A binder at this site had to cover greasy and charged surface at once. The target, a histidine kinase from Komagataeibacter (possibly a single domain of it), presented a mostly helical face on which leucines and a proline lay among arginines and aspartates. Burying the nonpolar groups meant also approaching charges of both signs, which are costly to strip of water without supplying a partner.

Target sequence: MLSDNVNATPLPHHNRMIFMTSPARDSADTTDDRLRRHIHDIRGHLSPAMLRADSLALSRDERTRQAARDILAALDAATGELSAMRQLLAARKS

Starting antibody Fv: VH: EVQLQESGPGLVKPGGSLSLSCAASGFTFSNAIMSWVRQTPERGLEWVAYISDGGSVAYAPSTVKGRFTVSRDNAKNTLYLQMNSLTSEDTAVYYCAAYVFRGGSISFYWGQGTLVTVSS VL: DIQMTQSPASLSASVGDRVTITCRASENIRHRLAWYQQKPGKSPKLLVYNAIKSPEGVPSRFSGSGSGTDFSLTISSLQPEDFATYYCQHAYLSNPTFGSGTKLEIK

In silico complex, binder last:
């Protein structure tokens, strides 16, 4: 919750409300943090492939250069989808 | 543990030549992309060259490419830089660098650098 | 050649501060940007690649952001050991170029 919640503390059971865990650890927040981590990790996994394809794009063989460019285009598209997912998660966090 | 160790410092006169080497250990050298980068206080970091695992090369601006040659020996885990027709503008710390691929990720490693001085 | 413009050239901040360093590419480089930290007398150390990815062992207070032409490195809570010069790099292998650096000084 963005605002402090003072509304949920039942007086008869102070000990139960003394579960002083942060309210920011609810299930939805944990899930969004896991998704952010997966996006970050997938971007990391794509990076070596991009670097390998960059090196192949310098080959003297035109077939190899063209294959490398096709791979790079696919990797750029995948990175774009991950960026879109990250934006959706940012819009959920207000 | 990854280690990159450049050859010791060099002093050479203008117009001369110098060969640098970089001994590598702690990773599969034949799979790595290798690079030379140099640094001066005035110009900062300047990329010099790289060489792919397959031996494809790229050089910085034509002036450097025309005078410098990068090569690798995968059997000796060693990267080389041959520098010819040196001028005072080539005085710099030269770094060996490695792009190391590890199970779906990449790490970058740099040597400690070696000083090349081109002076009368 | 793609030029990488860093700002500020130098920055002073206190321990615990949040600092942001920026890097602008002269043309669209998509996500192909790296950030390095260099301490005096030492070689550069990679902090971020592919604009946002931190290698294993990089403290979580370092984060990269941006795409296209505008990129940032943020240190969320500055520590004494973060005193260094920071460089961005356009990370295409065929023509990598570095920014001029940002010197971060701790008050």
């Amino acid at each position: 919750m963005l605002s402090d919640n003072v509304n949920a503390t039942p007086l008869p059971h102070h000990n139960r409300m003394i579960f002083m865990t942060s309210p920011a650890r609810d299930s939805a927040d944990t899930t969004d943090d896991r998704l952010r981590r997966h996006i970050h990790d997938i971007r990391g996994h794509l990076s070596p492939a991009m670097l390998r394809a960059d090196s192949l794009a310098l080959s003297r063989d035109e077939r190899t250069r063209q294959a490398a460019r096709d791979i790079l285009a696919a990797l750029d598209a995948a990175t774009g989808e991950l960026s879109a997912m990250r934006q959706l998660l940012a819009a959920r966090k207000s | 543990e990854v280690q990159l160790q450049e050859s010791g410092p060099g002093l050479v006169k203008p117009g001369g030549s110098l060969s640098l080497s970089c001994a590598a250990s702690g990773f599969t050298f034949s799979n790595a992309i290798m690079s030379w980068v140099r640094q001066t206080p005035e110009r900062g970091l300047e990329w010099v060259a790289y060489i792919s695992d397959g031996g494809s090369v790229a050089y910085a601006p034509s002036t450097v490419k025309g005078r410098f040659t990068v090569s690798r020996d995968n059997a000796k885990n060693t990267l080389y830089l041959q520098m010819n027709s040196l001028t005072s503008e080539d005085t710099a710390v030269y770094y060996c660098a490695a792009y190391v691929f590890r199970g779906g990720s990449i790490s970058f490693y740099w040597g400690q650098g070696t000083l090349v001085t081109v002076s009368s | 050649d793609i030029q990488m413009t860093q700002s500020p050239a130098s920055l002073s901040a206190s321990v615990g501060d949040r600092v942001t360093i920026t890097c602008r590419a002269s043309e669209n480089i998509r996500h192909r940007l790296a950030w390095y930290q260099q301490k005096p007398g030492k070689s550069p150390k990679l902090l971020v690649y592919n604009a946002i990815k931190s290698p294993e062992g990089v403290p979580s207070r370092f984060s990269g952001s941006g795409s296209g032409t505008d990129f940032s490195l943020t240190i969320s809570s500055l520590q004494p050991e973060d005193f260094a010069t920071y460089y961005c790099q356009h990370a295409y292998l065929s023509n990598p170029t570095f920014g001029s650096g940002t010197k971060l000084e701790i008050k």

All structures and binding outcomes here were predictions based on modeled interfaces, not measurements. Residues are numbered sequentially along each chain, and antibody residues are marked heavy or light.

In the starting model, heavy Ile33, Tyr99, Phe101 and Ile106 gathered around target Leu51, and heavy Asp53 paired with target Arg52. Light Arg30 and Arg32 met target Asp76, while light CDR-L2 ran along target His40 to Ser47. Each candidate was built on and compared with the baseline, the best design up to that point.

Heavy Ser52→Thr was predicted to leave the stability of the complex about the same. The serine in CDR-H2 had only grazed target Ser55, and threonine, with its extra methyl group, rested against it more fully. That added contact brought no clear benefit, and the baseline stood.

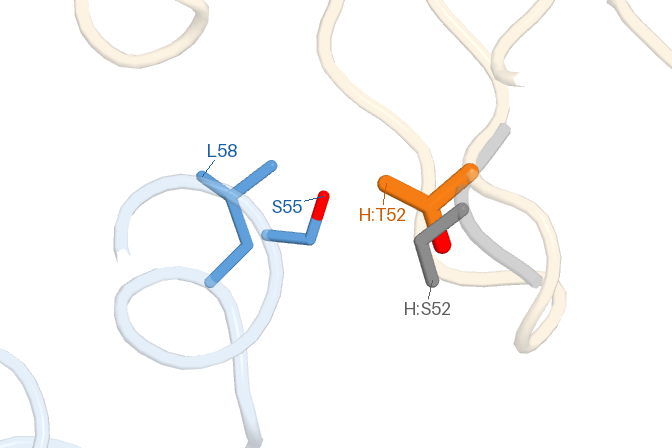
Heavy Ser52→Thr beside target Ser55 and Leu58, with the old side chain gray, the new one orange and target residues blue. These views use one predicted model apiece and draw its polar contacts as dashes; a bond that most other predictions lack is treated as absent in the text.

Heavy Asp53→Asn was predicted to destabilize the complex severely. The aspartate had formed a salt bridge with target Arg52, whereas the asparagine variant could not be placed on the target with confidence. Since the amide has nearly the same shape but no charge, the ion pair was probably an important anchor. Aspartate stayed.

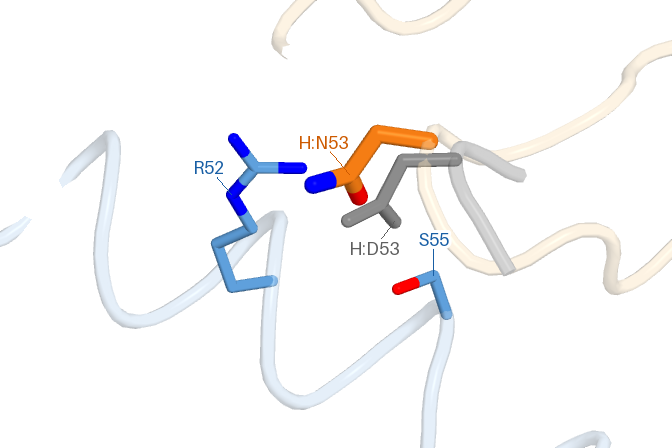
Heavy Asp53→Asn near target Arg52 and Ser55, with the variant laid onto the earlier design's pose.

Heavy Ser105→Thr with light Ser94→Tyr left the expected affinity essentially unchanged. In CDR-H3, the threonine skimmed target His45 as well as Pro48, which the serine had already brushed. In CDR-L3, the tyrosine turned a marginal contact with target Leu58 into real packing, but light Arg32 lost its salt bridge to target Asp76. Gain and loss may have canceled, and neither mutation was kept.

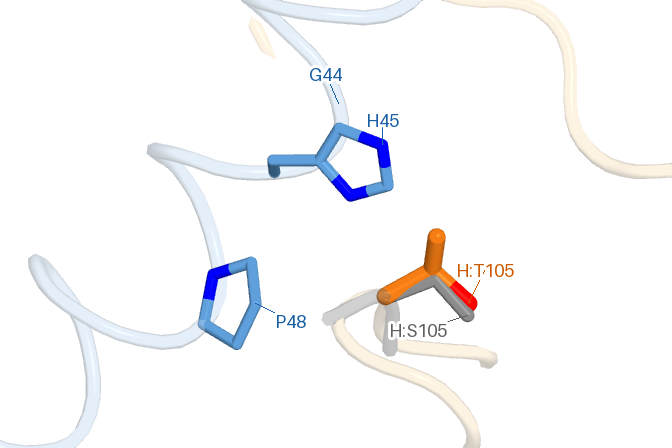
Heavy Ser105→Thr with target Gly44, His45 and Pro48.

Together, heavy Ser56→Asn and light Tyr92→Arg were predicted to stabilize the complex. Both positions remained at the fringe, heavy 56 near target Ser55, Leu58 and Ser59, and light 92 near target Asp54. The antibody settled differently, with light Asn50 now against target Arg43 and the light Leu93 backbone hydrogen-bonded to target Asp54, at the cost of some packing on target Leu51 and the bridge from light Arg32 to target Asp76. An arginine near an aspartate may have helped electrostatically, but neither mutation could be credited alone. Both entered the baseline.

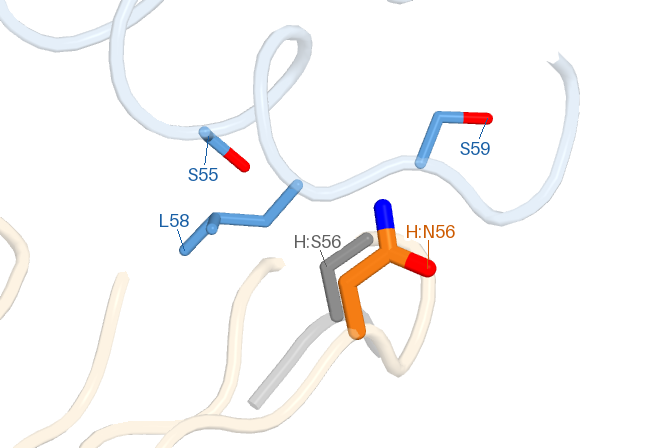
Heavy Ser56→Asn near target Ser55, Leu58 and Ser59, with the old binder laid onto the new pose.

Light Lys53→Leu was expected to enhance affinity. The CDR-L2 lysine had lain against target His40 and Gly44 and formed a salt bridge with target Asp41. Leucine gave up that bridge and lay against target His40 and Arg43. As the antibody moved, light Leu93 regained target Leu51 and light Ser94 reached target Leu58, though light Tyr49 and Asn50 lost some contacts. A neutral side chain plausibly suited the neighborhood of an arginine better than another positive charge. The leucine was carried forward.

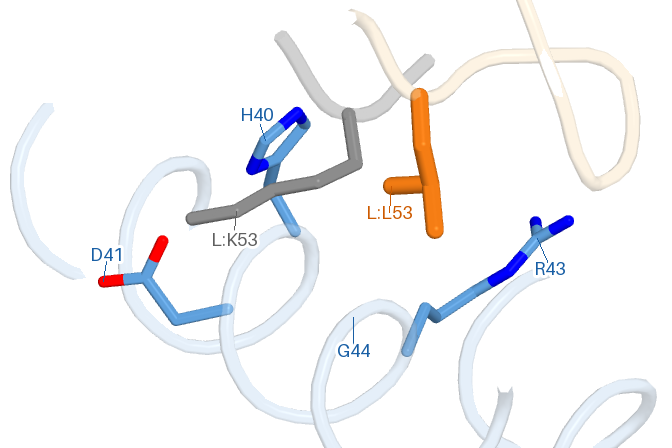
Light Lys53→Leu among target His40, Asp41, Arg43 and Gly44.

Next door, light Ile52→Asn made no appreciable difference to predicted stability. Nonpolar contact with target Arg43 gave way to a hydrogen bond with the same residue. In the adjusted pose, light Asn50 gained a hydrogen bond to target Ser47, and light Ser94 left target Leu58. Arginine offers both a hydrocarbon stem and a polar tip, which may explain why either partner served. Isoleucine remained.

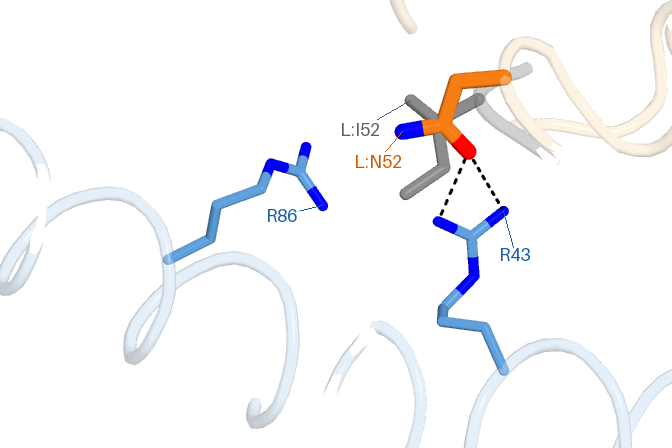
Light Ile52→Asn with target Arg43 and Arg86.

Combining heavy Tyr50→Arg with heavy Phe101→Leu was expected to reduce affinity. The tyrosine had covered target Leu58, which arginine hardly reached. The phenylalanine had spanned target Pro48, Leu51 and Arg52, and leucine held only Pro48. The antibody also shifted, drawing light Leu93 off target Leu51 and Ser55, although heavy Asp53 gained a hydrogen bond to the latter. Thinner coverage of the nonpolar patch was the likely cause, with the share of each mutation unresolved. Both were dropped.

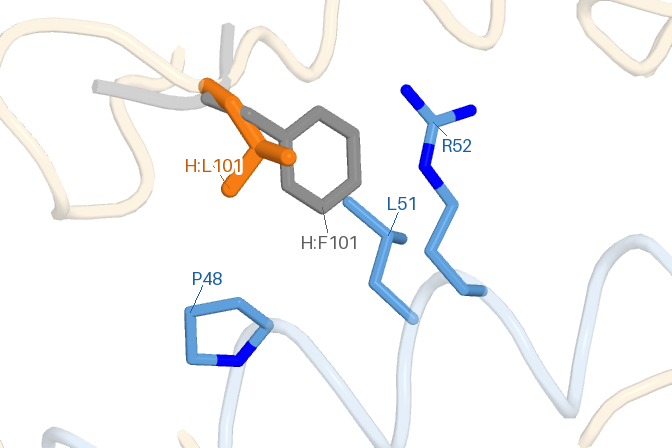
Heavy Phe101→Leu beside target Pro48, Leu51 and Arg52.

Heavy Ser52→Thr returned alongside light Arg30→Lys, and the pair was predicted to stabilize the complex. Threonine now pressed on target Leu58 as well as Ser55, while the CDR-L1 lysine preserved the arginine's packing and salt bridge with target Asp76. With a change in pose, heavy Ala58 took up contact with target Leu58 as heavy Tyr50 and light Ser94 withdrew. Threonine alone had been neutral on an earlier baseline, so the gain could have come from the lysine, the combination or the new context. Both were adopted.

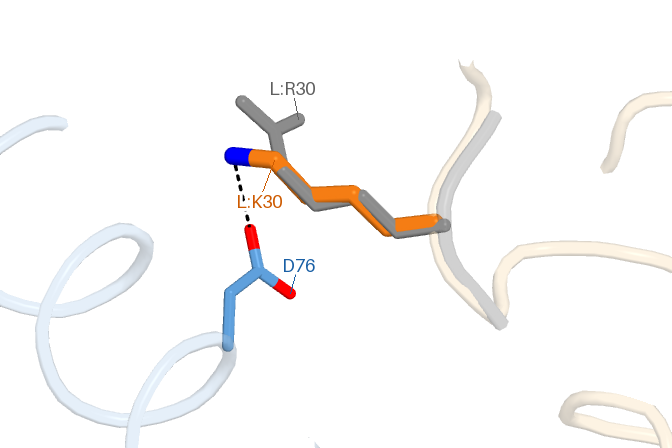
Light Arg30→Lys beside target Asp76.

A large loss of affinity was expected from light Leu53→Asp with light Leu93→Arg. The aspartate formed a salt bridge with target Arg43 but abandoned target His40 and Gly44, which the leucine had also covered. The arginine found no lasting partner, where Leu93 had fitted against target Leu51, Asp54 and Ser55. The antibody repositioned and picked up contacts with target Leu58 and Arg86, but these and the new ion pair apparently could not replace the leucines. The baseline was retained.

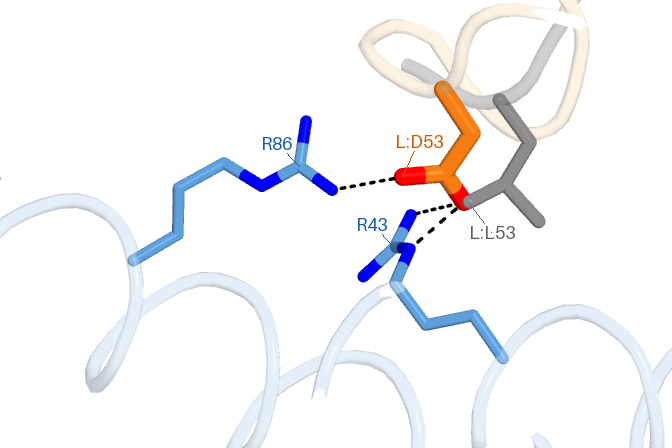
Light Leu53→Asp near target Arg43 and Arg86, with the old binder laid onto the new pose.

Heavy Thr52→Gln plus light Arg32→Gly was predicted to destabilize the complex. Glutamine hydrogen-bonded to target Ser55 but lost the threonine's contact with target Leu58, and heavy Asn56 came away from target Leu58 and Ser59. Glycine removed the salt bridges that light Arg32 had been making on this baseline with target Asp54 and Asp76. Either a longer side chain in CDR-H2 or the loss of a partner for the aspartates could have been responsible, and neither mutation was kept.

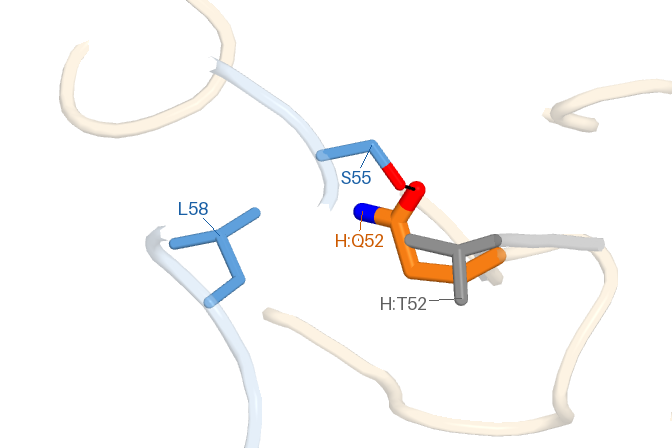
Heavy Thr52→Gln with target Ser55 and Leu58.

Expected affinity held roughly level with heavy Asn56→Ser and light His31→Phe. Serine kept contact with target Leu58 but not Ser59. Phenylalanine retained the histidine's contacts with target Arg43 and Thr79 and extended to Gly80 and Ser83. The wider footprint yielded no net gain, perhaps because those small residues offered little greasy surface, or because the serine offset it. The baseline did not change.

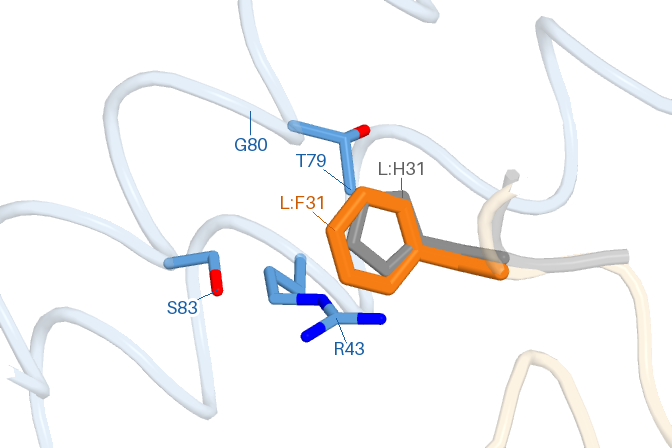
Light His31→Phe against target Arg43, Thr79, Gly80 and Ser83.

Heavy Gly104→Pro was predicted neither to stabilize nor to destabilize the complex appreciably. The CDR-H3 glycine had skirted target Gly44 and Pro48, and proline added only a faint touch on His45, while the heavy Asn31 backbone lost its hydrogen bond to target Arg52. The loop seemed to tolerate the rigid ring without profiting from it, so glycine stayed.

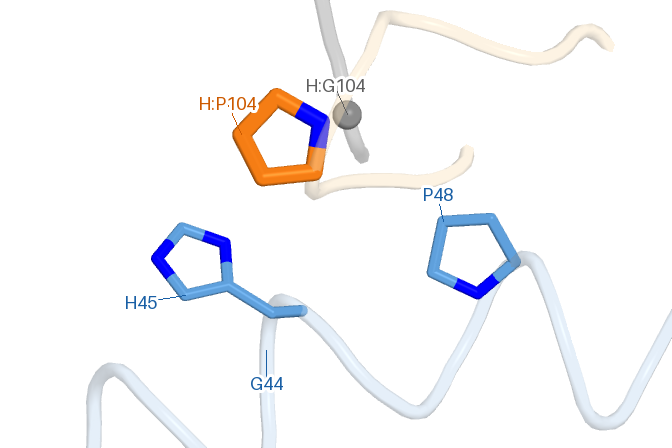
Heavy Gly104→Pro near target Gly44, His45 and Pro48.

With heavy Gly55→Asp, the expected affinity was again much the same. Neither residue at this CDR-H2 position engaged the target consistently, so the new charge presumably stayed in solvent. It was not adopted.

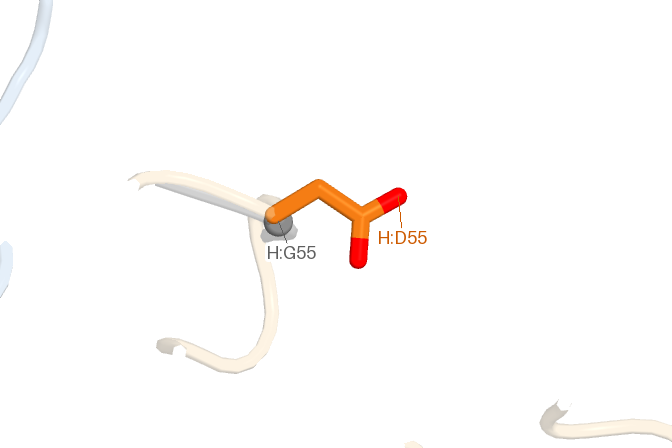
Heavy Gly55→Asp, with no target residue close enough to be drawn.

Light Pro96→Thr was expected to enhance affinity. Neither residue had a persistent contact with the target, and the changes elsewhere were losses: heavy Asn31 with target Arg52, light Arg32 with target Asp54, and light Tyr49 with target Ser47. The contacts therefore did not explain the gain. Replacing the proline may have let CDR-L3 settle differently, but that was conjecture. Threonine joined the baseline.

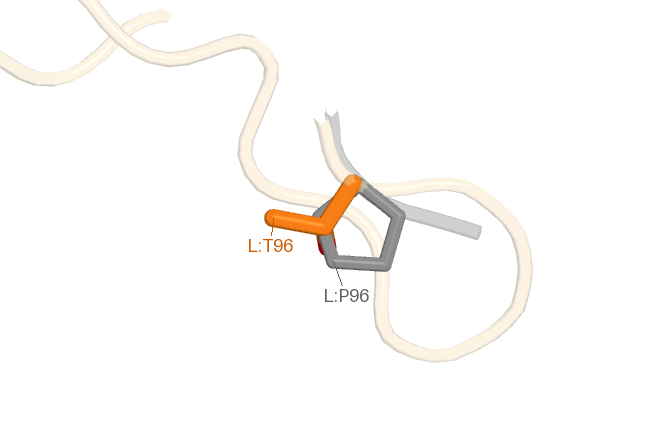
Light Pro96→Thr, with no target residue near enough to show.

A drop in affinity was expected for heavy Asn56→Lys. Asparagine had rested on target Leu58 and Ser59, whereas the longer lysine lay against target Arg60, bringing like charges together. Repulsion and the lost packing probably outweighed the restored hydrogen bond between the heavy Asn31 backbone and target Arg52. Asparagine was retained.

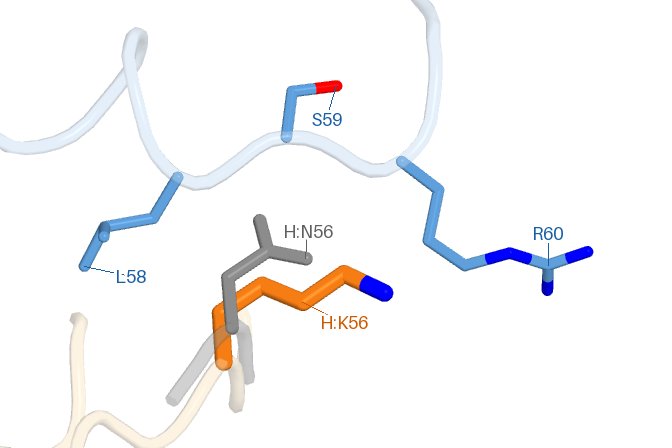
Heavy Asn56→Lys near target Leu58, Ser59 and Arg60.

Light His31→Tyr with light Arg32→Tyr left predicted stability about where it was. Light Tyr31 kept target Thr79 but lost Arg43. Light Tyr32 replaced the salt bridge to target Asp76 with a hydrogen bond and leaned on target Met50, while light Arg92 closed on target Asp54. A neutral donor with some added packing thus appeared able to stand in for the charge, but the pair was not carried forward.

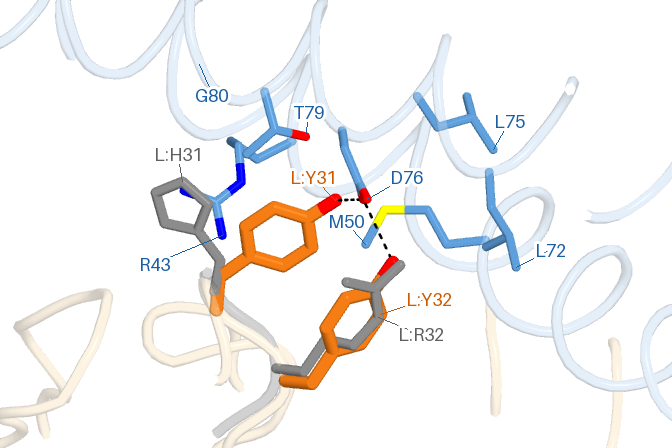
Light His31→Tyr and Arg32→Tyr with target residues including Arg43, Met50, Asp76 and Thr79.

Heavy Thr52→Tyr was predicted to destabilize the complex sharply. Both side chains lay against target Ser55. Light Leu93 lost its backbone hydrogen bond to target Asp54, while light Arg32 regained a salt bridge there, an exchange that hardly accounted for so large an effect. The ring may have been too bulky, a reading consistent with serine and threonine being tolerated and the glutamine candidate faring worse. Threonine stayed.

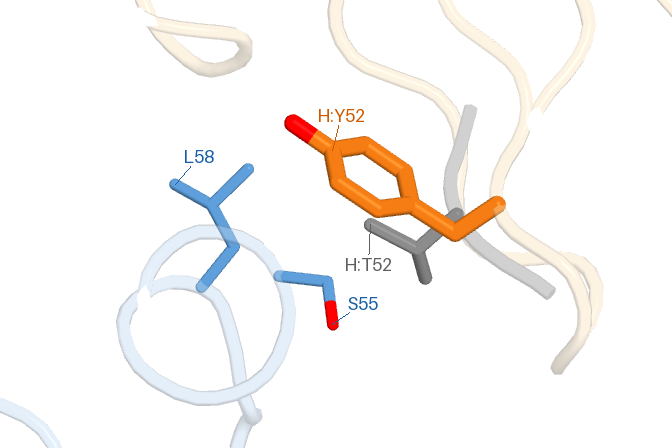
Heavy Thr52→Tyr beside target Ser55 and Leu58.

The best design overall carried heavy Ser52→Thr and Ser56→Asn with light Arg30→Lys, Lys53→Leu, Tyr92→Arg and Pro96→Thr. It was predicted to form a far more stable complex than the starting antibody, and its interface was modeled with confidence.

Final design: VH: EVQLQESGPGLVKPGGSLSLSCAASGFTFSNAIMSWVRQTPERGLEWVAYITDGGNVAYAPSTVKGRFTVSRDNAKNTLYLQMNSLTSEDTAVYYCAAYVFRGGSISFYWGQGTLVTVSS VL: DIQMTQSPASLSASVGDRVTITCRASENIKHRLAWYQQKPGKSPKLLVYNAILSPEGVPSRFSGSGSGTDFSLTISSLQPEDFATYYCQHARLSNTTFGSGTKLEIK

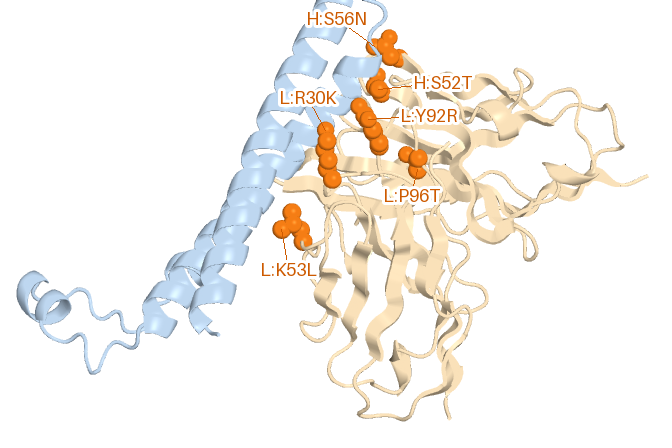
The final complex, with the target pale blue, the binder pale orange and side chains that differ from the start as orange spheres.

The predictions favored a nonpolar center with well-matched charges around it. Target Pro48 and Leu51 were best covered by aromatic and aliphatic side chains, supplied by heavy Ile33, Tyr99, Phe101 and Ile106 and light Leu93, although Phe101 and Leu93 were only replaced in double mutants. Target Arg52 called for a carboxylate at heavy 53. Target Asp76 was served by lysine or arginine at light 30 and by arginine or a hydrogen-bonding tyrosine at light 32. Near target His40 and Arg43, leucine was preferred at light 53. Along target Ser55 to Ser59, the models favored a small residue at heavy 52 and a short, neutral one at heavy 56. They also favored threonine over proline at light 96, for no reason evident in the contacts.

The same predictions argued against neutralizing heavy Asp53, putting bulk at heavy 52, placing a positive charge beside target Arg60, and exchanging the light-chain leucines together for charged residues. Extra contact at the rim, as from light 31 or 94, was not in itself a sign of better predicted affinity.